The target was a Rieske (2Fe-2S) protein from a Flavobacteriales bacterium.

Target sequence: MLVDRIRWHRVSDDRVSALPEGALVRAVVASKAVCFIRSGGGMRAVLDQCPHQGKSFQGGWCEEGFLVCPWHRFQFDPTTGRSRHGTTTHLTTFPLEMRADGLYIGFEYTTFSLFGLDLW

Starting minibinder: QFKNYEDLKILEKRVFEGEEFSMINLRAEDEDGKEILVRLMKRKKDNGIYSNGVMQSEDSDVEKKASLLRDDGKTIYIRVDDDGEERVYKLSNV

Co-folded model of the target and the binder:
Amino acid sequence: MLVDRIRWHRVSDDRVSALPEGALVRAVVASKAVCFIRSGGGMRAVLDQCPHQGKSFQGGWCEEGFLVCPWHRFQFDPTTGRSRHGTTTHLTTFPLEMRADGLYIGFEYTTFSLFGLDLW
Amino acid sequence: QFKNYEDLKILEKRVFEGEEFSMINLRAEDEDGKEILVRLMKRKKDNGIYSNGVMQSEDSDVEKKASLLRDDGKTIYIRVDDDGEERVYKLSNV
Repeated sequence: MLVDRIRWHRVSDDRVSALPEGALVRAVVASKAVCFIRSGGGMRAVLDQCPHQGKSFQGGWCEEGFLVCPWHRFQFDPTTGRSRHGTTTHLTTFPLEMRADGLYIGFEYTTFSLFGLDLW
Repeated sequence: QFKNYEDLKILEKRVFEGEEFSMINLRAEDEDGKEILVRLMKRKKDNGIYSNGVMQSEDSDVEKKASLLRDDGKTIYIRVDDDGEERVYKLSNV
């Protein structure tokens, strides 16, 4: 049976933990470019690819709870991935967990499960 | 002071203050009107400059490593590694 799982990776980039409110930084985690954002007393993670033209969010910011792409000022809710206007494509978001030894990010993958054992 | 530099006009500057670092986001343009984004991180406690920045022009998907050389408040000088060649940019409000 095909099932969806989450593989968790530790975020070891010290710039992420040091992010000021409203700021963002691009980091590569397990070969995936991630934009980390500090907003509203929390950390958010999205794919570092703006749905408009596929550019990085680096150089952008978060304002009024919305992630602002620096090139064309498109805005997204970094919690849900939804465009502020609700009429464009969704931004990919990733779950975060704070554990005793640091921040973890979750990436979905599909595997085949048999008798509770994942085959890959 | 820097003899071989390129001039960029600052269009917008945003500063984000944290406890350990400040982050500076700059949107600038070159003499042809090409937009350039620069993000710098500066350690607050250190009299030296923490070299952890990037520059990207609107016509490229390549982020170039950048480091802060000098920040006079109105003028910022950065060094950029452009595929093994170092370049200096002067960013100012003209």

All structures and outcomes here came from computation, and none was measured experimentally.

Following F16G+R39K+S57P, the target was predicted to be bound far worse than by the starting design. The binder's F16 had rested against target P20, G22, A23 and W61, its R39 had hydrogen-bonded to target Q58, and its S57 had grazed target W71. The variant could not be placed reliably. Losing the aromatic ring or putting glycine and proline into strands could each have been responsible.

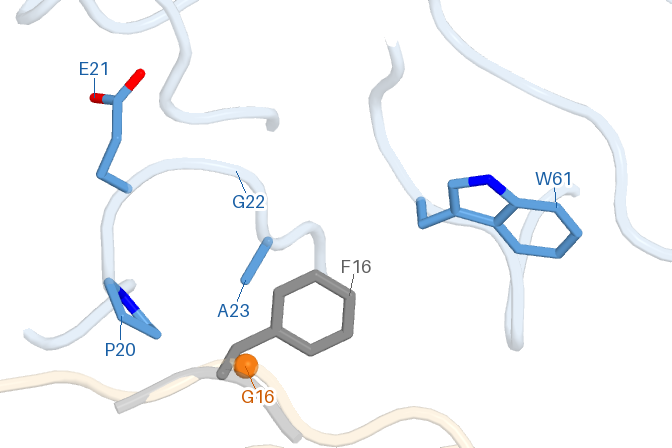
F16G beside target P20, G22, A23 and W61, with the old side chain in gray, the new in orange and target residues in blue. Only one of the repeated predictions is pictured each time, with dashes for its possible hydrogen bonds; the discussion ignores those that don't recur across predictions.

R14Y, when placed in the running best (still the starting design), shifted predicted binding unfavorably. Tyrosine kept arginine's contact with target W61 and hydrogen-bonded to target R73, but gave up a salt bridge to target E63. Binder Q56 also came away from target W71. The new bond apparently did not cover these losses.

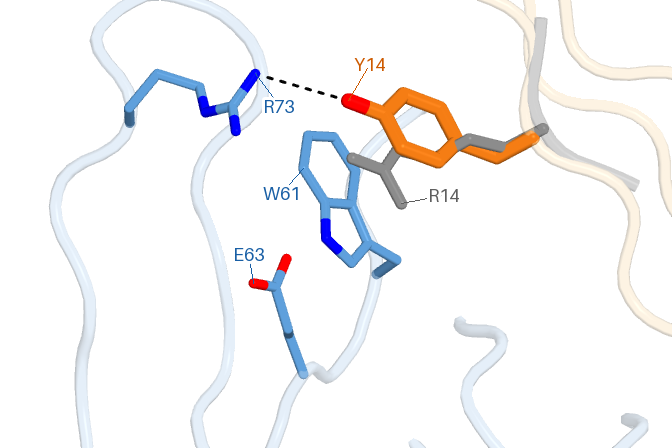
R14Y with target W61, E63 and R73.

Binding was modelled for E12M+R39G+E63S, which hurt it badly and left no dependable bound structure. Binder E12 and E63 had formed salt bridges with target R73 and R26 respectively, and binder R39 and E63 had hydrogen-bonded to target Q58. Stripping out these polar partners together was probably too costly.

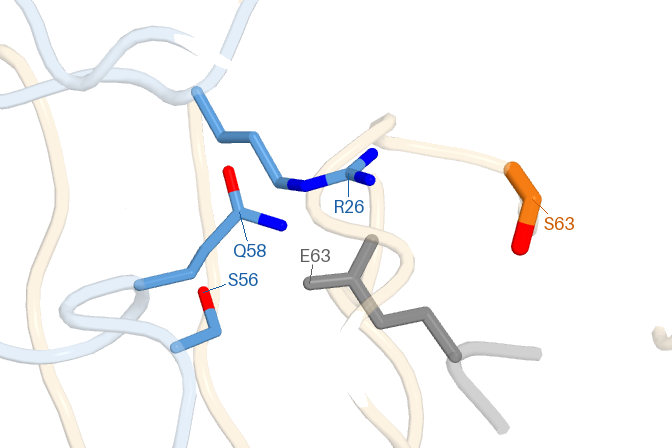
E63S laid onto the earlier design's pose, near target R26, S56 and Q58.

Honestly, the F21V+N25E+E63D mutant looked like a big step backward in the prediction, with no credible binding position. Binder F21 had leaned on target A18, and binder N25 had hydrogen-bonded to the backbone of target G59 and G60. A smaller hydrophobe, a charge replacing that amide, and a shorter reach toward target R26 were all plausible causes.

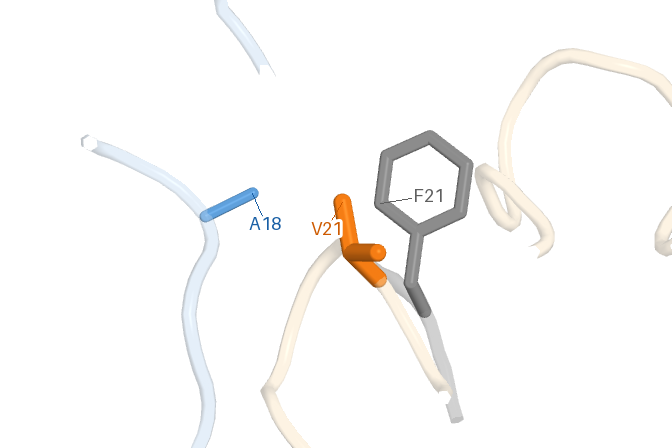
F21V superimposed on the earlier design's pose, beside target A18.

With R14V, the target was expected to be bound far worse than by the running best, and the complex became uncertain. Valine could not replace the salt bridge to target E63 and was probably too short to cover target W61, which may explain why it fared worse than tyrosine.

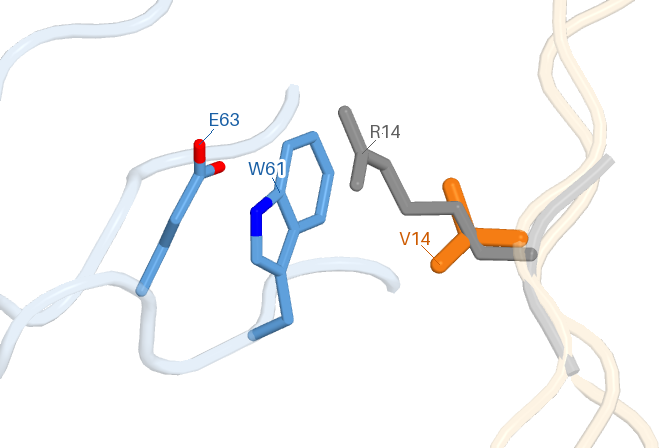
R14V next to target W61 and E63.

Placing M41E in the running best shifted computed binding favorably. Methionine, on the binder's third strand, had simply lain against target R15, whereas glutamate formed a salt bridge with it, a natural match for a positive side chain. Binder F21 also gained contact with target R15, L19 and V25, while binder M23 left target P20 and binder V54 left target Q58. M41E was carried forward.

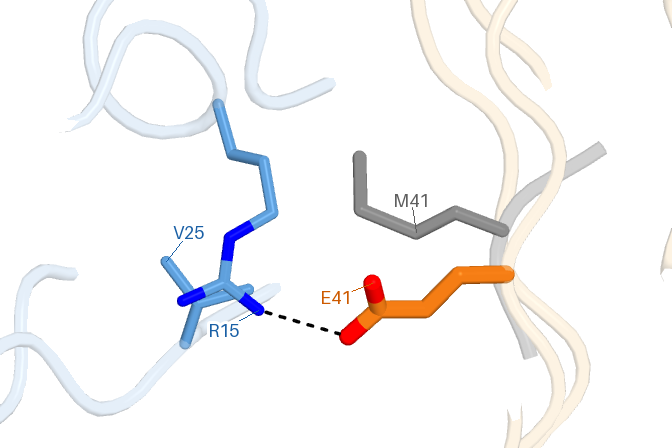
M41E with target R15 and V25.

Binding was evaluated for R14L+N25Y+R27T, which severely hurt it in the model. No trustworthy arrangement emerged. The mutations removed a like-charge pairing between binder R27 and target R73, but also the arginine that bridged to target E63 and the asparagine that held the backbone of target G59 and G60. Those losses presumably outweighed any relief.

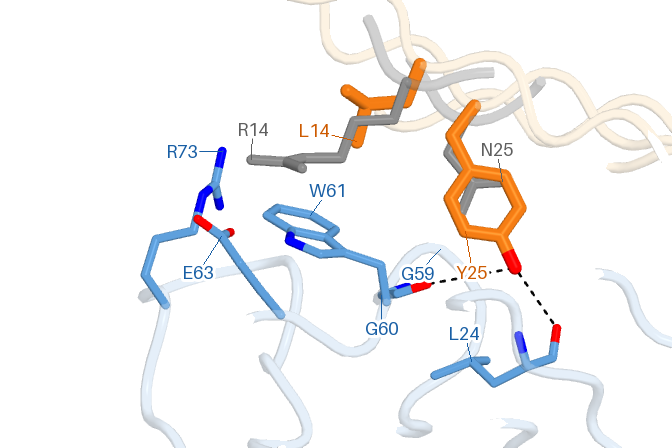
N25Y and R14L near target G59, G60, W61 and E63.

The E63I mutant looked like a large step backward in predicted binding. The binder's glutamate had paired with target R26 and hydrogen-bonded to target Q58, while isoleucine only brushed the latter. Binder F21 and M23 also lost target V25, despite new packing elsewhere. In this design, the loop's polar contacts may have helped keep the binder seated.

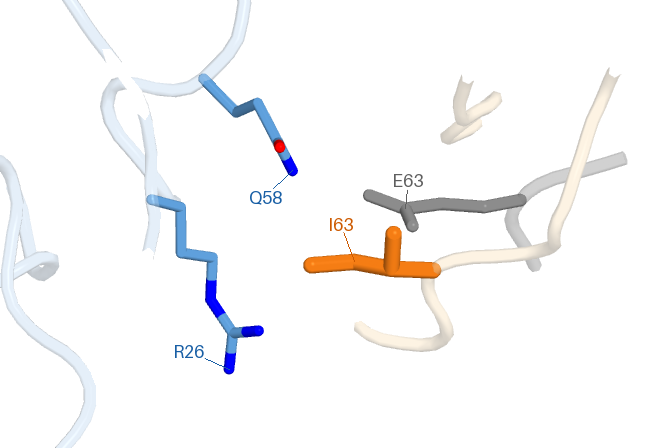
E63I beside target R26 and Q58.

Following R39T+R43L+V54F, the target was predicted to be bound better than by the running best. Binder T39 nestled against target Q58, replacing an arginine that had hydrogen-bonded there but sat close to the positive target R15. Binder L43 gave up a salt bridge to target D14 and contact with target R15, which binder F54 only skimmed. Less repulsion was a plausible explanation, though no mutation was tested alone. All three joined M41E in the running best.

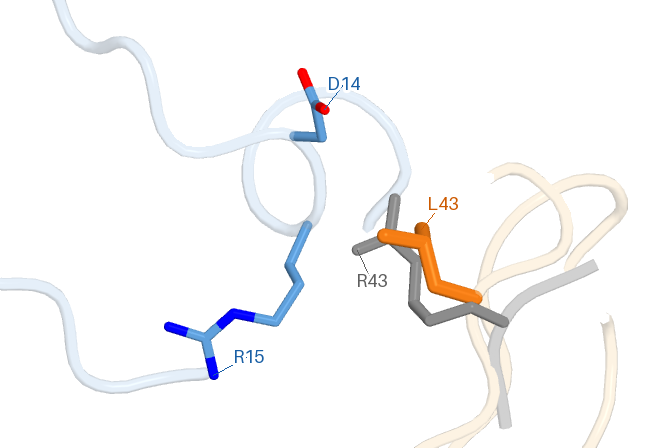
R43L with target D14 and R15.

G18V, added to this new running best, moved modelled binding the unfavorable way. Valine made fuller contact with target P20, as did binder F21, but the salt bridge from binder R14 to target E63 disappeared. The loop may have needed glycine's flexibility to position the neighboring strand.

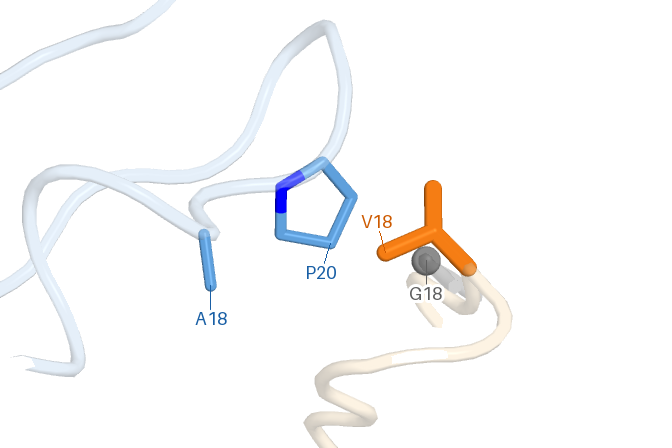
G18V near target A18 and P20.

Binding was computed for T39S, which neither helped nor hurt appreciably. Serine lost threonine's steady contact with target Q58, suggesting that this contact contributed little. The running best kept threonine.

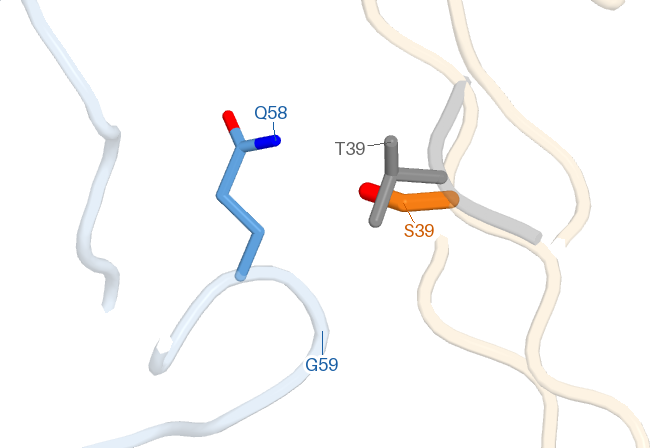
T39S beside target Q58 and G59.

Honestly, the E63Q mutant looked like a wash in the prediction, and it was not kept. By now the binder's E63 only grazed target R26, S56 and Q58, so there was probably little to lose. Glutamine added a hydrogen bond to target S56 without evident benefit.

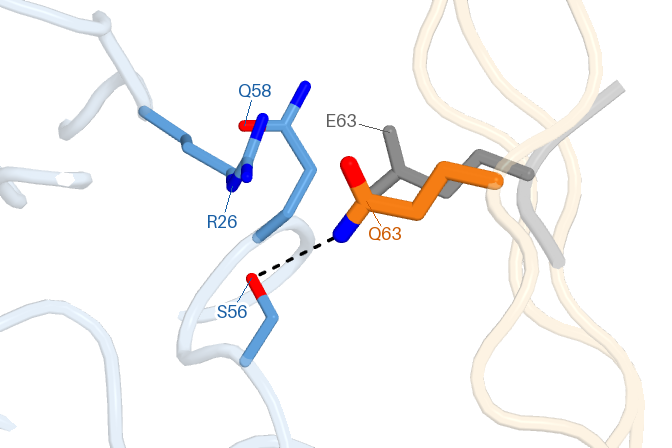
E63Q with target R26, S56 and Q58.

After F16Y+N25Q+K45Y, the target was expected to be bound worse than by the running best. Binder Y16 held on to target G22 and A23 but lost P20 and W61. Binder Q25 kept the backbone hydrogen bond to target G60 but not G59, and binder Y45 lost lysine's salt bridge to target D14. Salt bridges to target R73 and E63 also vanished, so the blame could not be narrowed down.

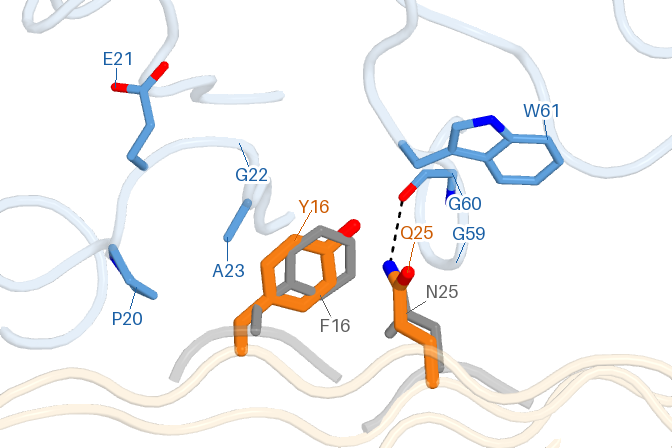
F16Y and N25Q among target P20, G22, A23, G59, G60 and W61.

E41Y, when placed in the running best, shifted predicted binding unfavorably. Tyrosine lay against target R15 where glutamate had formed a salt bridge, and binder M23 slipped off target V25. Together with the earlier methionine, this suggested that charge mattered more here than packing.

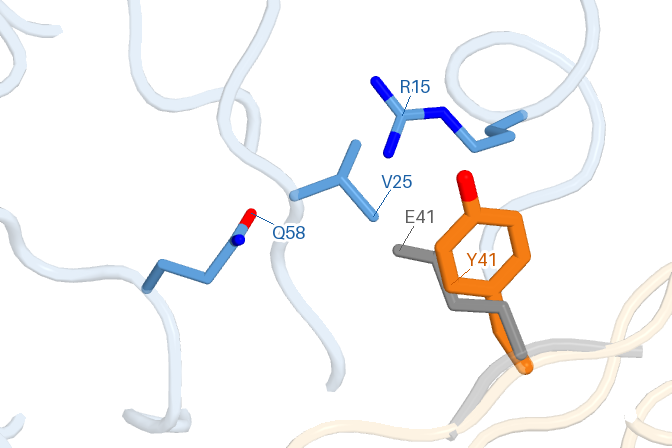
E41Y near target R15, V25 and Q58.

Binding was modelled for L37V, which made little difference either way. From the binder's third strand, valine touched target P70 and W71 just as leucine had, so the smaller hydrophobe seemed sufficient for this nonpolar patch. Leucine stayed in the running best.

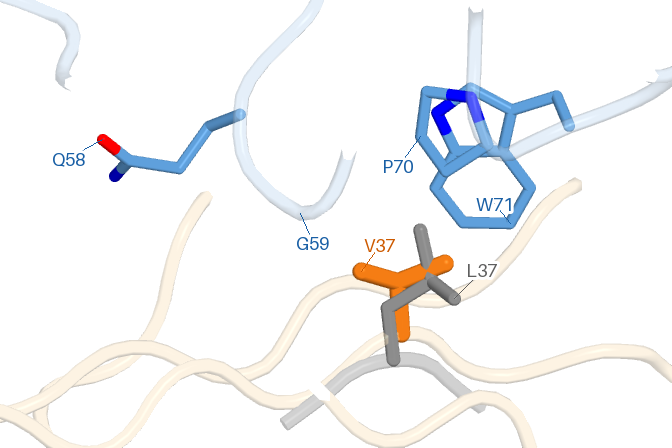
L37V with target Q58, G59, P70 and W71.

The R27K+L37M+E41R mutant looked like a step backward in computed binding. Binder K27 gained hydrogen bonds to the backbone of target P70 and W71, and binder M37 added target G59 to leucine's contacts. Binder R41 hydrogen-bonded to target Q58 but put a positive charge beside target R15. Turning that attraction into repulsion may have outweighed the gains.

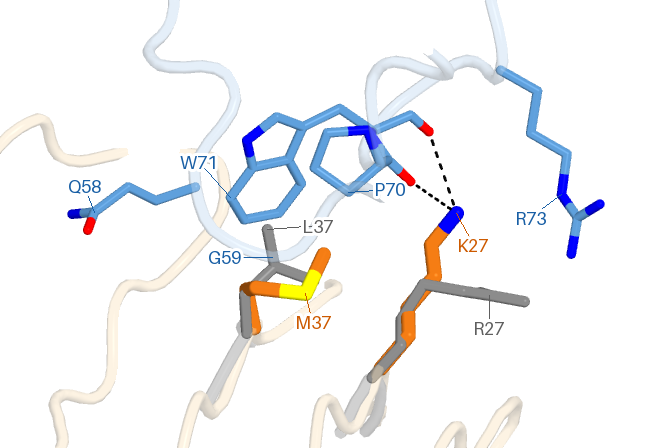
L37M and R27K near target G59, P70, W71 and R73.

Following E63W, the target was predicted to be bound about as well as by the running best. Tryptophan settled against target Q58, where the loop's glutamate had made only glancing contact. As with glutamine, the position seemed tolerant now that the polar contacts isoleucine had disrupted were already gone. The mutation was not kept.

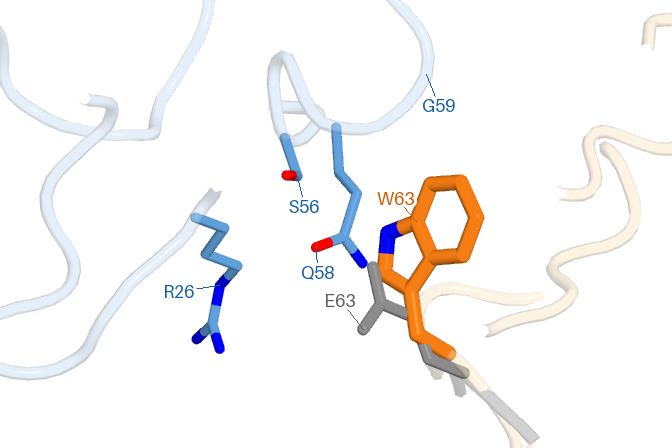
E63W beside target R26, S56, Q58 and G59.

E12Y+L37D+K45L, when placed in the running best, shifted modelled binding sharply for the worse, and no convincing complex formed. Binder E12 and K45 had supplied salt bridges to target R73 and D14, and binder L37 had covered target P70 and W71. Removing both charge pairs while offering aspartate to a nonpolar patch was probably too much, though the effects could not be separated.

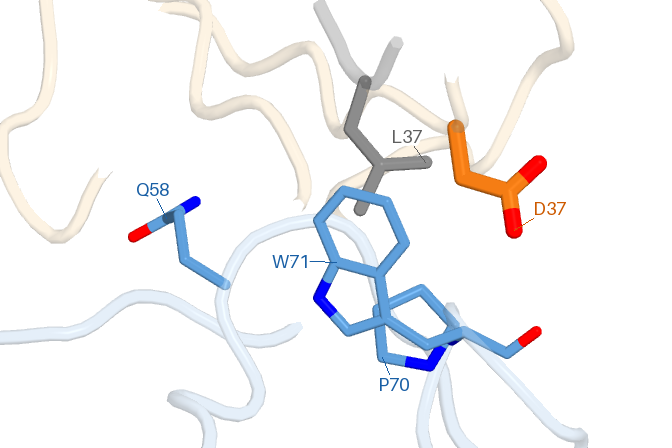
L37D laid onto the earlier design's pose, near target Q58, P70 and W71.

Binding was computed for E12D+F21R+N25L, which hurt it greatly. The shorter binder D12 no longer held target R73, and binder L25 traded the backbone hydrogen bonds to target G59 and G60 for contact with target W61. Binder R21 stayed against target R15 and A18 but lost the hydrophobic L19 and V25. The salt bridge from binder E41 to target R15 also broke, and a new one from binder E35 to target R73 apparently could not compensate.

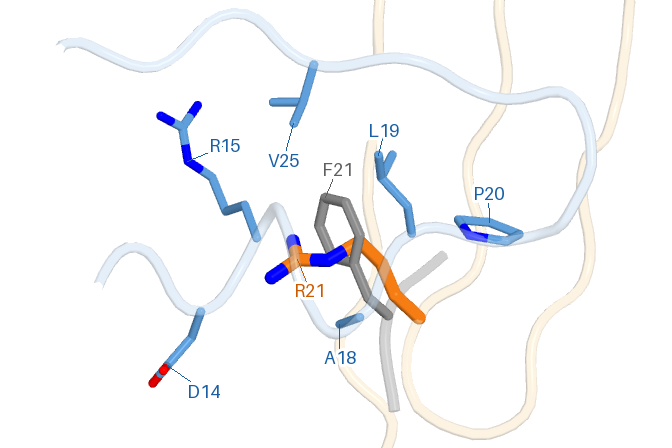
F21R among target R15, A18, L19, P20 and V25.

The best design overall carried R39T+M41E+R43L+V54F. It was predicted to bind far better than the starting design, with a confidently modelled interface.

Final minibinder: QFKNYEDLKILEKRVFEGEEFSMINLRAEDEDGKEILVTLEKLKKDNGIYSNGFMQSEDSDVEKKASLLRDDGKTIYIRVDDDGEERVYKLSNV

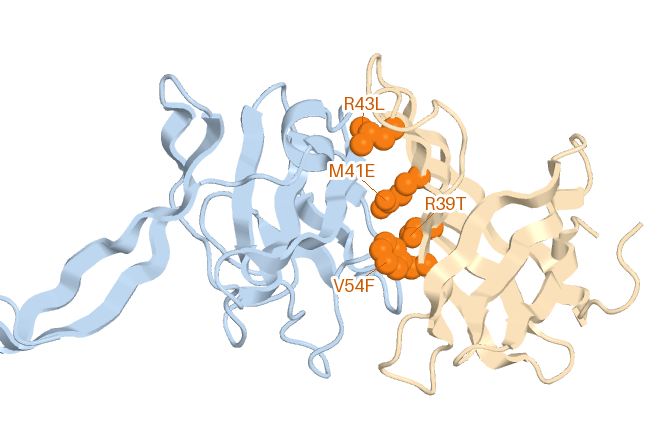
The whole final complex, with the target in pale blue, the binder in pale orange and the side chains that differ from the start as orange spheres.

The predictions favored a binder that matched this target's charges. The clearest cases were glutamate at binder position 41, facing target R15, and arginine at binder position 14, covering target W61 and pairing with target E63. Binder E12 and K45 added salt bridges to target R73 and D14, though both were only changed alongside other residues. At binder position 39, small, neutral threonine and serine did about equally well.

The favored models also kept phenylalanine at binder position 16, against target P20, G22, A23 and W61, and at binder position 21, against target R15, A18, L19 and V25. Asparagine at binder position 25 held the backbone of target G59 and G60. Support for these three came only from combined mutations. Either leucine or valine at binder position 37 suited target P70 and W71, and binder position 63 seemed to need glutamate only while it engaged target R26 and Q58.

The predictions argued against replacing binder R14 or E41 with the uncharged residues tried, or crowding the loop at binder G18 with valine. More tentatively, they also disfavored positive charge beside target R15 and an acidic side chain against target P70 and W71.